# A minibinder against a Romanomermis culicivorax globin

The target was a globin family profile domain-containing protein from Romanomermis culicivorax.

Target sequence: MTFRAFVDRILDTITDGEIEILQTTFQDLLSTDMKKIGMDSFLVLMSHYPQYKQLWSQFRFIPDSSLINAPELQNFAQIYMGSLQCVITQFSDRQLIIETLERISKAHFNKKIKRYHIEHLLPCFLEIMERKNKGPLDNEVKKAWSNLFSIIASIVEQYK

Starting binder sequence: MSKKYSEEKVEKIIEKIEYLIENYDDMSEEEKSEKLDKIMKGVQKSNNKKVLSKLLQLIPIVF

Backbone model:
Amino acid sequence: MTFRAFVDRILDTITDGEIEILQTTFQDLLSTDMKKIGMDSFLVLMSHYPQYKQLWSQFRFIPDSSLINAPELQNFAQIYMGSLQCVITQFSDRQLIIETLERISKAHFNKKIKRYHIEHLLPCFLEIMERKNKGPLDNEVKKAWSNLFSIIASIVEQYK
Amino acid sequence: MSKKYSEEKVEKIIEKIEYLIENYDDMSEEEKSEKLDKIMKGVQKSNNKKVLSKLLQLIPIVF
Repeated sequence: MTFRAFVDRILDTITDGEIEILQTTFQDLLSTDMKKIGMDSFLVLMSHYPQYKQLWSQFRFIPDSSLINAPELQNFAQIYMGSLQCVITQFSDRQLIIETLERISKAHFNKKIKRYHIEHLLPCFLEIMERKNKGPLDNEVKKAWSNLFSIIASIVEQYK
Repeated sequence: MSKKYSEEKVEKIIEKIEYLIENYDDMSEEEKSEKLDKIMKGVQKSNNKKVLSKLLQLIPIVF
């Protein structure tokens, strides 16, 4: 099975209801604060897993106390959140979403990023979403985002 | 008419992304951050397929 055929198949595991939840959540909760949400998610990740900073040469030698204001992290976080926006908005364009997921997977492969790194990011991202929401997220929202991250993690793992 | 208004905003955002791509290696990290702030505002407001497709060209450059 080709990589794009695998991506095409695994995209069928997300439901229309979950897609709607992802799109609504992104628009209503994330879209006006993408840089901060991306930065805070990554800062939480590196707080729990200090060794993960080593995966990115542009962060590797920045002291943890300096990361909060580092333009390197700001630039990364904005493109990361933009990539999520691309995936979430492209479910109706199968050719485009497959191309997007391939580009994302190649970037992770080049950095030696594995499935478990992505799985560890999900709780960090959900924590930041709850801070933005100023309260707990509905279980259906958490489930939709968990499924998205699981799909991405599976696709990244398949990429060679 | 509203599509034509959106198309002008879309073209301006795409031009900003293209400028960032072409000059990325020659910019300071602070300059990149300033340009990205403006670009991502436009990306967010437009939510446009052409803008998003152009933005993807930054993935291999930034990552």

All structures and changes in binding described here were predicted by computation, and none was measured.

## Binder helix 2 and the start of helix 3

Introducing D37I/Q44D into the starting binder gave far looser predicted binding. Both positions lay in helix 2, where D37 had formed a salt bridge with target K35 and a hydrogen bond with target Q78, and Q44 had rested against target S31 and M34. The mutant could not be placed on the target with confidence, so its contacts were unknown. Isoleucine can make neither of the polar bonds of D37, and aspartate at 44 is shorter than glutamine and charged. Either mutation could have been responsible, and the starting design remained the parent.

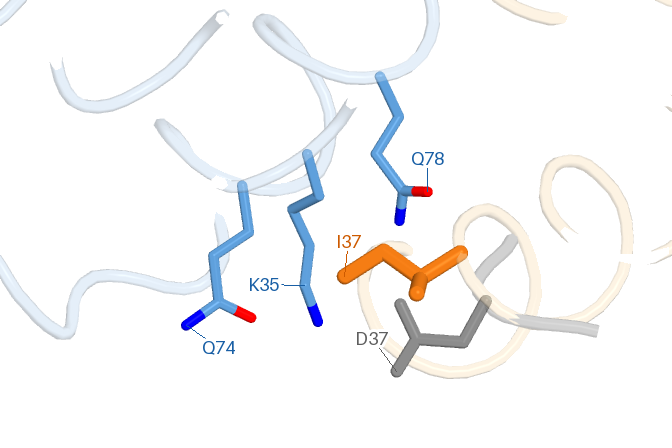
D37I laid onto the earlier design's pose, with the old side chain in gray, the new one in orange and target K35, Q74 and Q78 in blue. Throughout, dashed lines are the polar contacts of just the one model drawn; only those that persist from model to model count as bonds in the text.

The computed outcome of E29S/L52Q was a more stable complex. In helix 2, E29 had lain against target P71 and E72, with its negative charge close to that of E72. Serine removed this pairing of like charges and kept the packing and a backbone hydrogen bond to target N75, although the other hydrogen bond to N75 was lost. In helix 3, L52 had contacted target Q85, C86 and T89, whereas Q52 stayed against C86 and hydrogen-bonded to target Q90. Reduced repulsion and the new polar bond were both plausible contributors, but neither was tested alone. The double mutant became the parent.

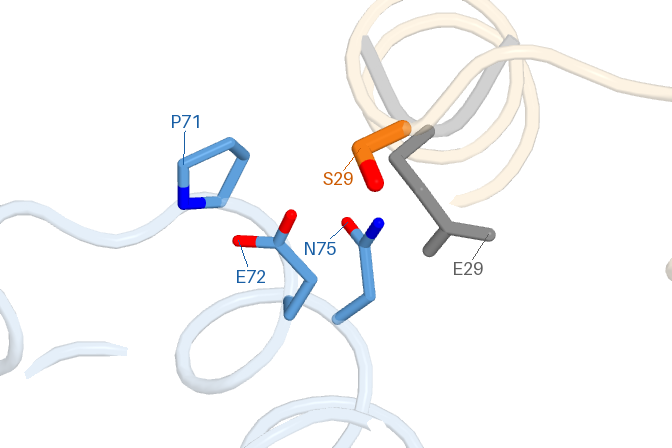
E29S beside target P71, E72 and N75.

Mutant K32H was classified as affinity-enhancing in the prediction. Lysine and histidine at this helix 2 position both only grazed target N75, so the local contacts did not explain the gain. Elsewhere, binder Q44 gained packing and a hydrogen bond with target S31, and binder V62 came against N75, suggesting an indirect effect on how the binder sat. H32 was carried forward.

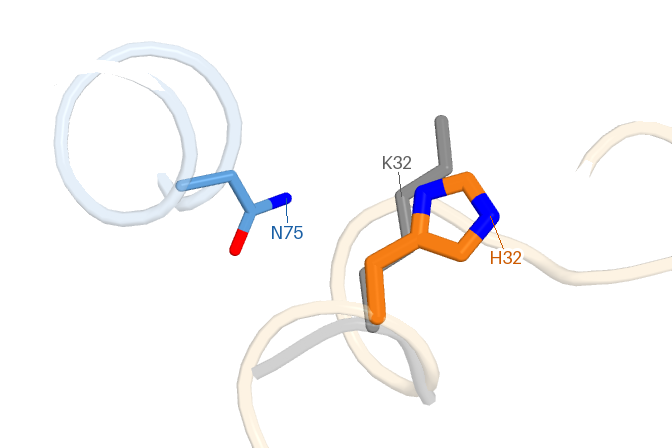
K32H near target N75.

With V43F, the model gave tighter binding. The valine, late in helix 2, had made no lasting contact with the target, while the phenylalanine reached target G82, Q85 and C86. Glycine has no side chain and leaves room on the face of a helix, which the large ring probably filled. The neighboring binder residue Q44 gave up its contacts with target S31 and moved against M34. F43 joined the parent.

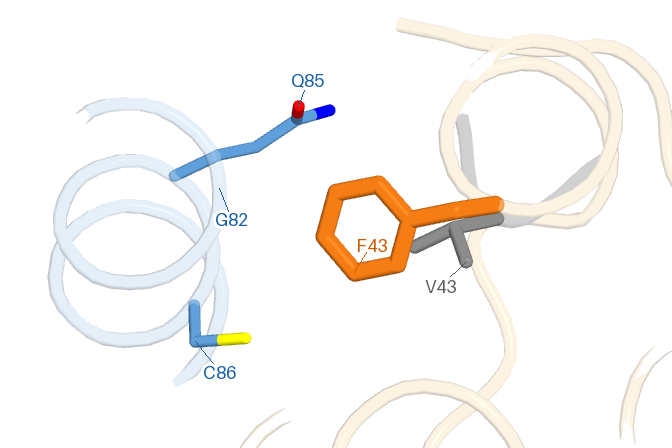
V43F with target G82, Q85 and C86.

## The two binder helices and the loop between them

L55Q was predicted to destabilize the complex severely. L55, in helix 3, had covered target I79 and G82. Glutamine still touched G82 and hydrogen-bonded to the backbone of I79, but the binder shifted its pose. Binder S33 lost its hydrogen bond to target Q74, and binder V62 lost its hold on target Q58 and I79. New contacts from binder H32 to target N75 and from binder I61 to target K111 did not compensate. A polar amide seemed a poor substitute for leucine on this nonpolar patch, and the parent kept L55.

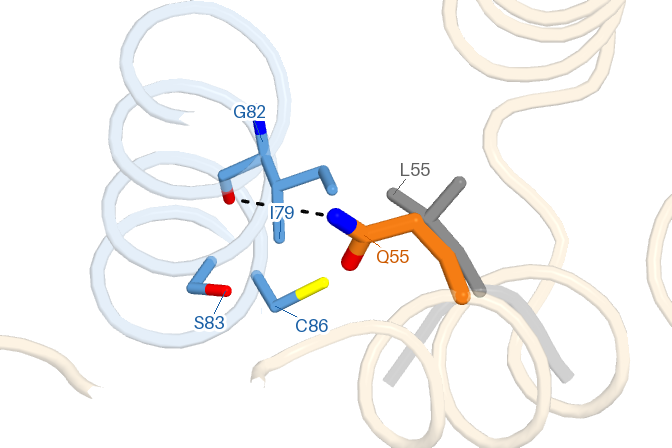
L55Q among target I79, G82, S83 and C86.

The prediction for mutant L36I was affinity-neutral. In helix 2, leucine had leaned on target N75 and I79, and isoleucine leaned on N75 and Q78 instead. Binder F63 also picked up a backbone hydrogen bond to target Q58. The site appeared to accept either shape of this hydrophobic side chain, and the mutation was not adopted.

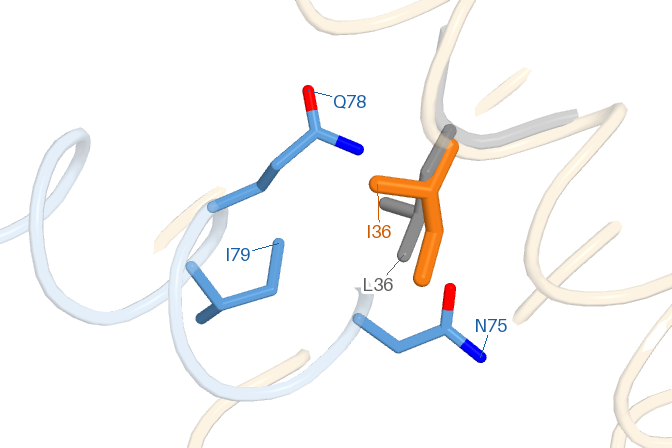
L36I next to target N75, Q78 and I79.

When K49R was introduced, predicted binding held steady. K49, near the start of helix 3, had lain against target D93 and L96 and formed a salt bridge with D93. Arginine retained the positive charge but contacted only L96. Losing the bridge at no clear cost suggested that it contributed little, and the parent was unchanged.

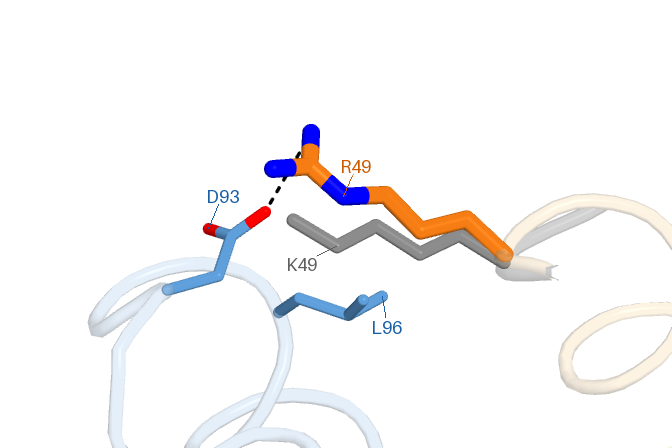
K49R with target D93 and L96.

The modelled outcome of F43I/N47D was a less stable complex. Where the F43 ring had spanned target G82, Q85 and C86, isoleucine only brushed Q85. In the loop after helix 2, aspartate at 47 made fuller contact with target T89 than asparagine had, and binder Q44 gained a backbone hydrogen bond to Q85. Loss of the ring was the likelier cause, given the earlier gain from V43F, but a cost from the added charge could not be excluded. Neither mutation was kept.

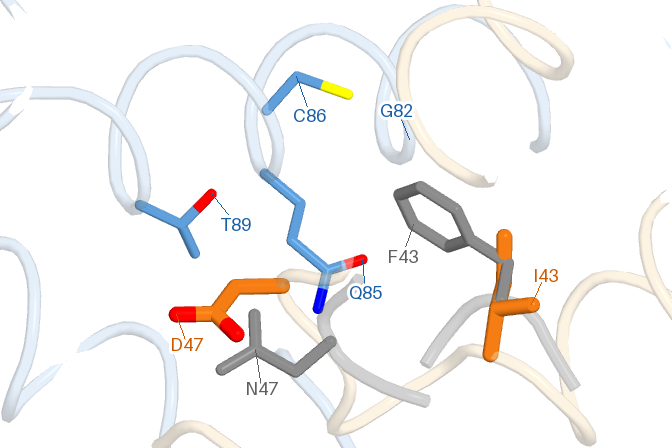
F43I/N47D with target G82, Q85, C86 and T89.

## The binder's termini and position 56

Mutant M1E was computed to be affinity-neutral. Neither methionine nor glutamate at the binder's N terminus held a persistent contact with the target, so the new charge apparently had nothing to act on. The parent kept M1.

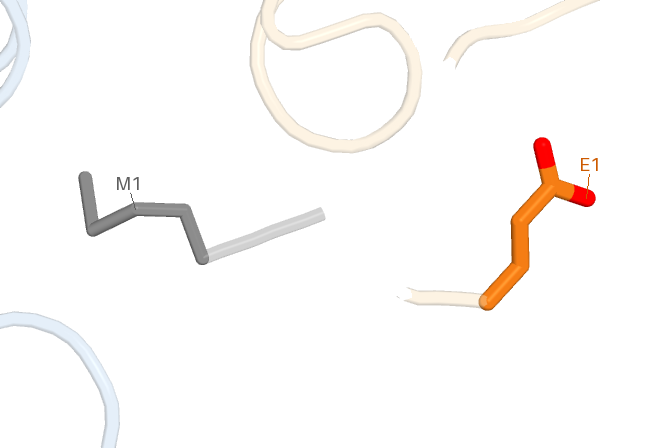
M1E with the old binder laid onto the new pose and no target residue near enough to be drawn.

Introducing E30F/F63Y left predicted binding about level. E30, in helix 2, had rested on target P71, which phenylalanine scarcely reached. The C-terminal F63 had nestled against target F76, I79, Y80 and A107, with a backbone hydrogen bond to target K111. Tyrosine kept F76, A107 and that bond, lost I79 and Y80, and added a backbone hydrogen bond to target Q58. The site seemed able to hold either aromatic ring, although opposing effects of the two mutations might have cancelled. Neither was carried forward.

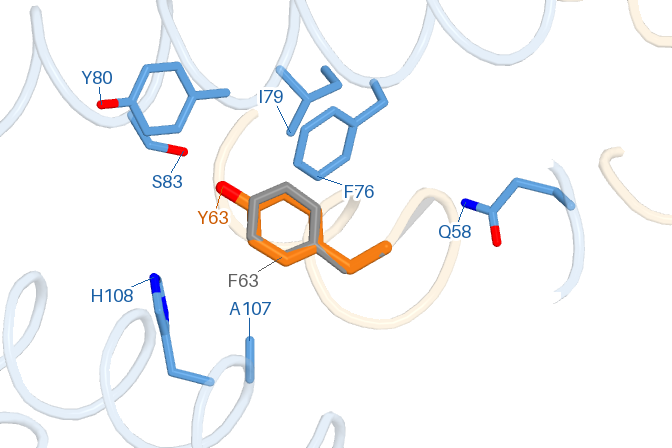
F63Y among target Q58, F76, I79, Y80 and A107.

L56E strongly destabilized the modelled complex. L56, in helix 3, had fitted among target S83, C86, T100 and R103. Glutamate formed a salt bridge with R103 but lost that packing, and binder F43 came away from target G82. Added contacts from binder I59 to target S83 and from binder F63 to target H108 did not make up the difference. A carboxylate is costly to remove from water, and the salt bridge probably could not repay both that cost and the lost nonpolar contact. L56 stayed in the parent.

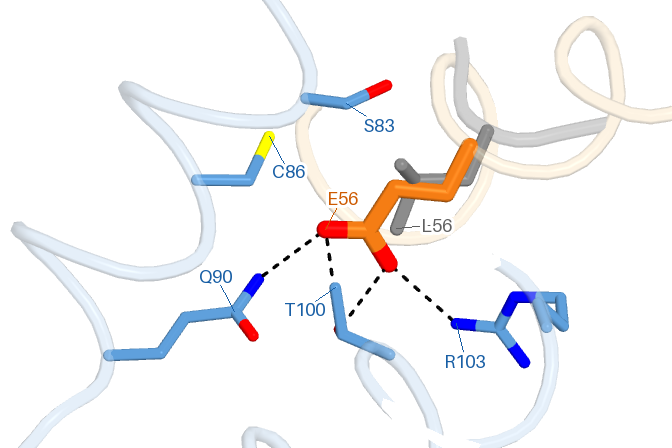
L56E surrounded by target S83, C86, Q90, T100 and R103.

Mutant M1F was classed as neutral for predicted affinity. Like methionine and glutamate before it, phenylalanine found no stable contact with the target. The first position appeared indifferent to both charge and aromatic bulk, and the mutation was dropped.

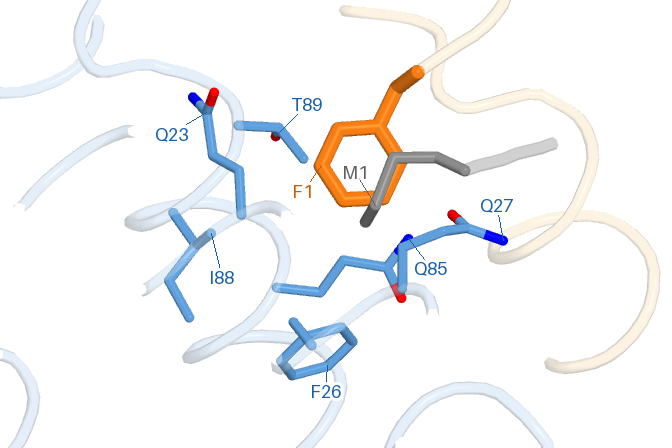
M1F in the vicinity of target Q23, F26, Q27, Q85, I88 and T89.

With L56M, computed binding stayed about the same. Methionine preserved the leucine's contacts with target S83, C86 and T100, though not with R103, and binder L55 lost touch with target G82. Set beside L56E, this suggested that the site needed a nonpolar side chain more than any interaction with R103. The parent retained leucine.

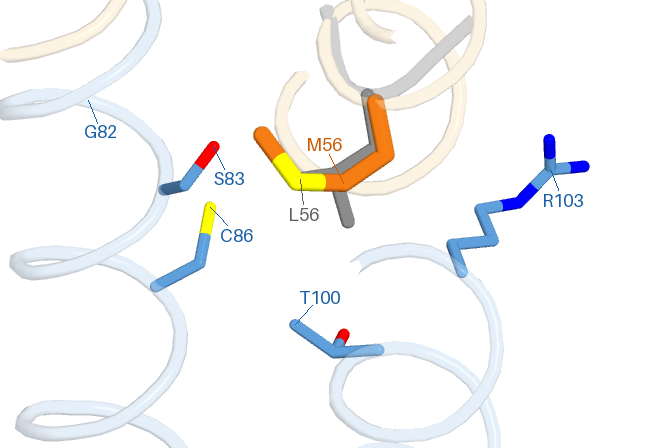
L56M with target G82, S83, C86, T100 and R103.

The predicted outcome of S2Y was stabilization of the complex. Serine in the N-terminal loop had made no regular contact with the target, whereas tyrosine lay against target Q27 and T89. The end of helix 2 and the following loop also engaged: binder Q44 and S46 formed backbone hydrogen bonds with target Q85, and binder N47 settled against T89, while Q44 left target M34. The ring probably extended the interface and helped seat that loop. This mutant became the parent.

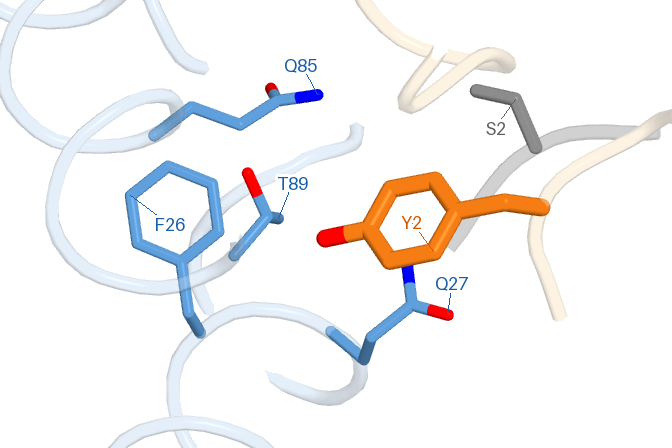
S2Y beside target F26, Q27, Q85 and T89.

## Binder helix 3 and the N-terminal loop

Mutant V62I was affinity-neutral by computation. At the end of helix 3, both side chains contacted target N75 and I79, and the backbone hydrogen bond to target Q58 persisted. Binder F63 exchanged target I79 and Y80 for H108, and binder K49 lost its packing against target D93. The extra carbon seemed to be accommodated by rearrangement without net benefit, so V62 was retained.

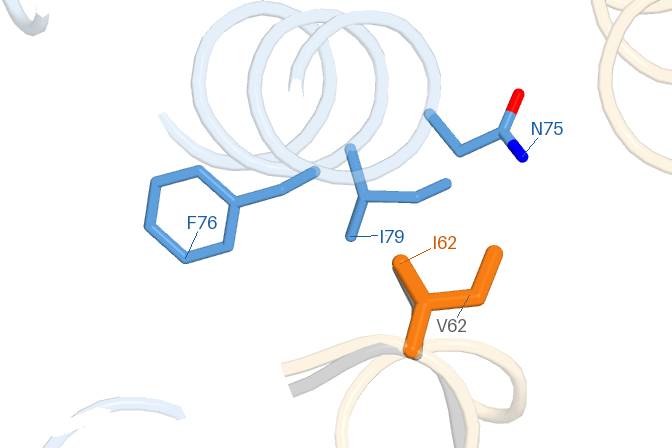
V62I with target N75, F76 and I79.

Introducing L55A produced much looser predicted binding. Alanine was too short to keep the leucine's contacts with target I79 and G82, and it made no others. The losses spread to the binder's C terminus, where V62 left target N75 and F63 left target I79 and Y80. New contacts from binder H32 to N75 and from binder Q44 to target M34 did not offset them. Together with L55Q, this implied that position 55 needed both bulk and nonpolar character. The parent again kept leucine.

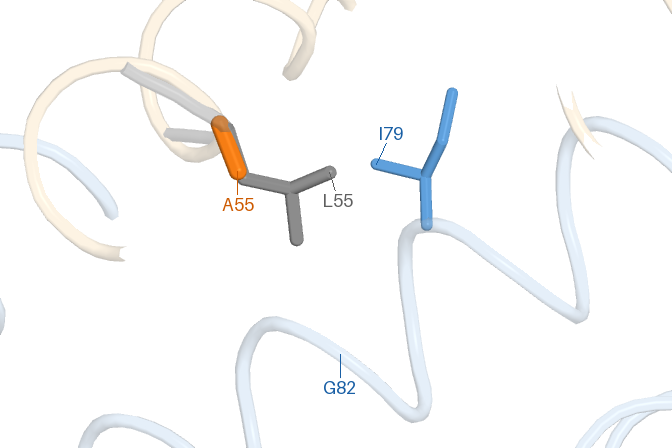
L55A opposite target I79 and G82.

Y2L destabilized the complex in the prediction. Leucine did not maintain the tyrosine's contacts with target Q27 and T89. The backbone hydrogen bonds from binder Q44 and S46 to target Q85 disappeared, as did the contact of binder N47 with T89, and Q44 returned to target M34. This reversed the changes seen with S2Y and suggested that the tyrosine's reach or ring mattered more than hydrophobicity alone. Y2 was kept.

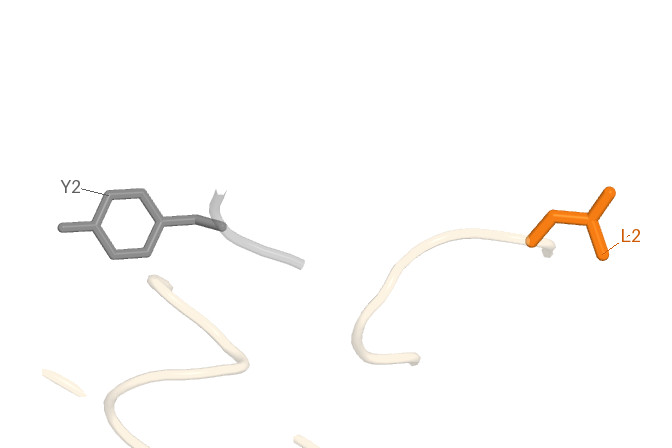
Y2L with the old binder laid onto the new pose and no target residue close enough to be shown.

Mutant K49L was classified as having no clear effect on predicted affinity. Leucine remained against target L96 but lost the lysine's packing and salt bridge with target D93. As with K49R, the bridge appeared dispensable, and the L96 contact was common to all three side chains. The mutation was not adopted.

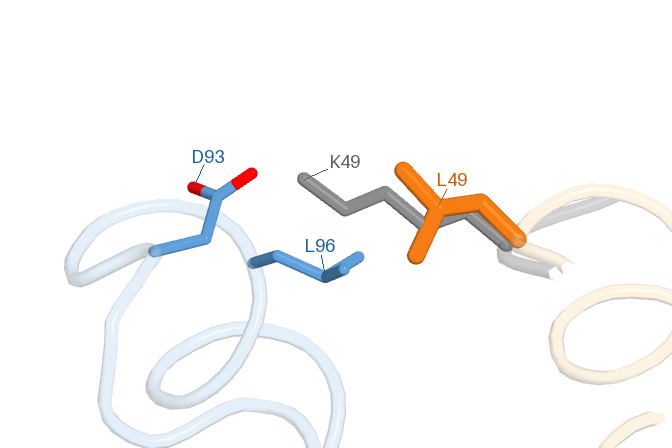
K49L next to target D93 and L96.

## The interface as a whole

The best design carried S2Y/E29S/K32H/V43F/L52Q. It was predicted to bind far better than the starting design, and its interface was modelled with confidence.

Final binder sequence: MYKKYSEEKVEKIIEKIEYLIENYDDMSSEEHSEKLDKIMKGFQKSNNKKVQSKLLQLIPIVF

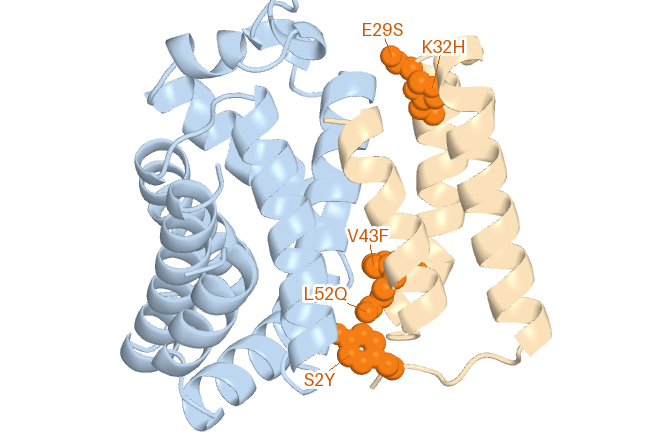
The whole final complex, with the target in pale blue, the binder in pale orange and the side chains that differ from the start as orange spheres.

The predictions favored nonpolar coverage of the target helix running from I79 to C86. This came from leucine at binder position 55, leucine or methionine at 56, and phenylalanine at 43. Shrinking 55, making it polar or placing an acid at 56 carried large predicted penalties, even when a new hydrogen bond or salt bridge formed. Leucine or isoleucine served at binder 36, valine or isoleucine at 62, and an aromatic ring at 63 lay against target F76 and A107.

Around that core, the predictions favored tyrosine at binder 2, reaching target Q27 and T89, and histidine at 32, for reasons that stayed unclear. Serine at binder 29, which avoided a like charge beside target E72, and glutamine at 52, which hydrogen-bonded to target T89 and Q90 in the final model, were favored as a pair. Binder D37, bonded to target K35 and Q78, and binder Q44 were safest left alone, since replacing them together was strongly disfavored. Binder positions 1 and 49 tolerated every substitution tried, and the salt bridge to target D93 appeared optional.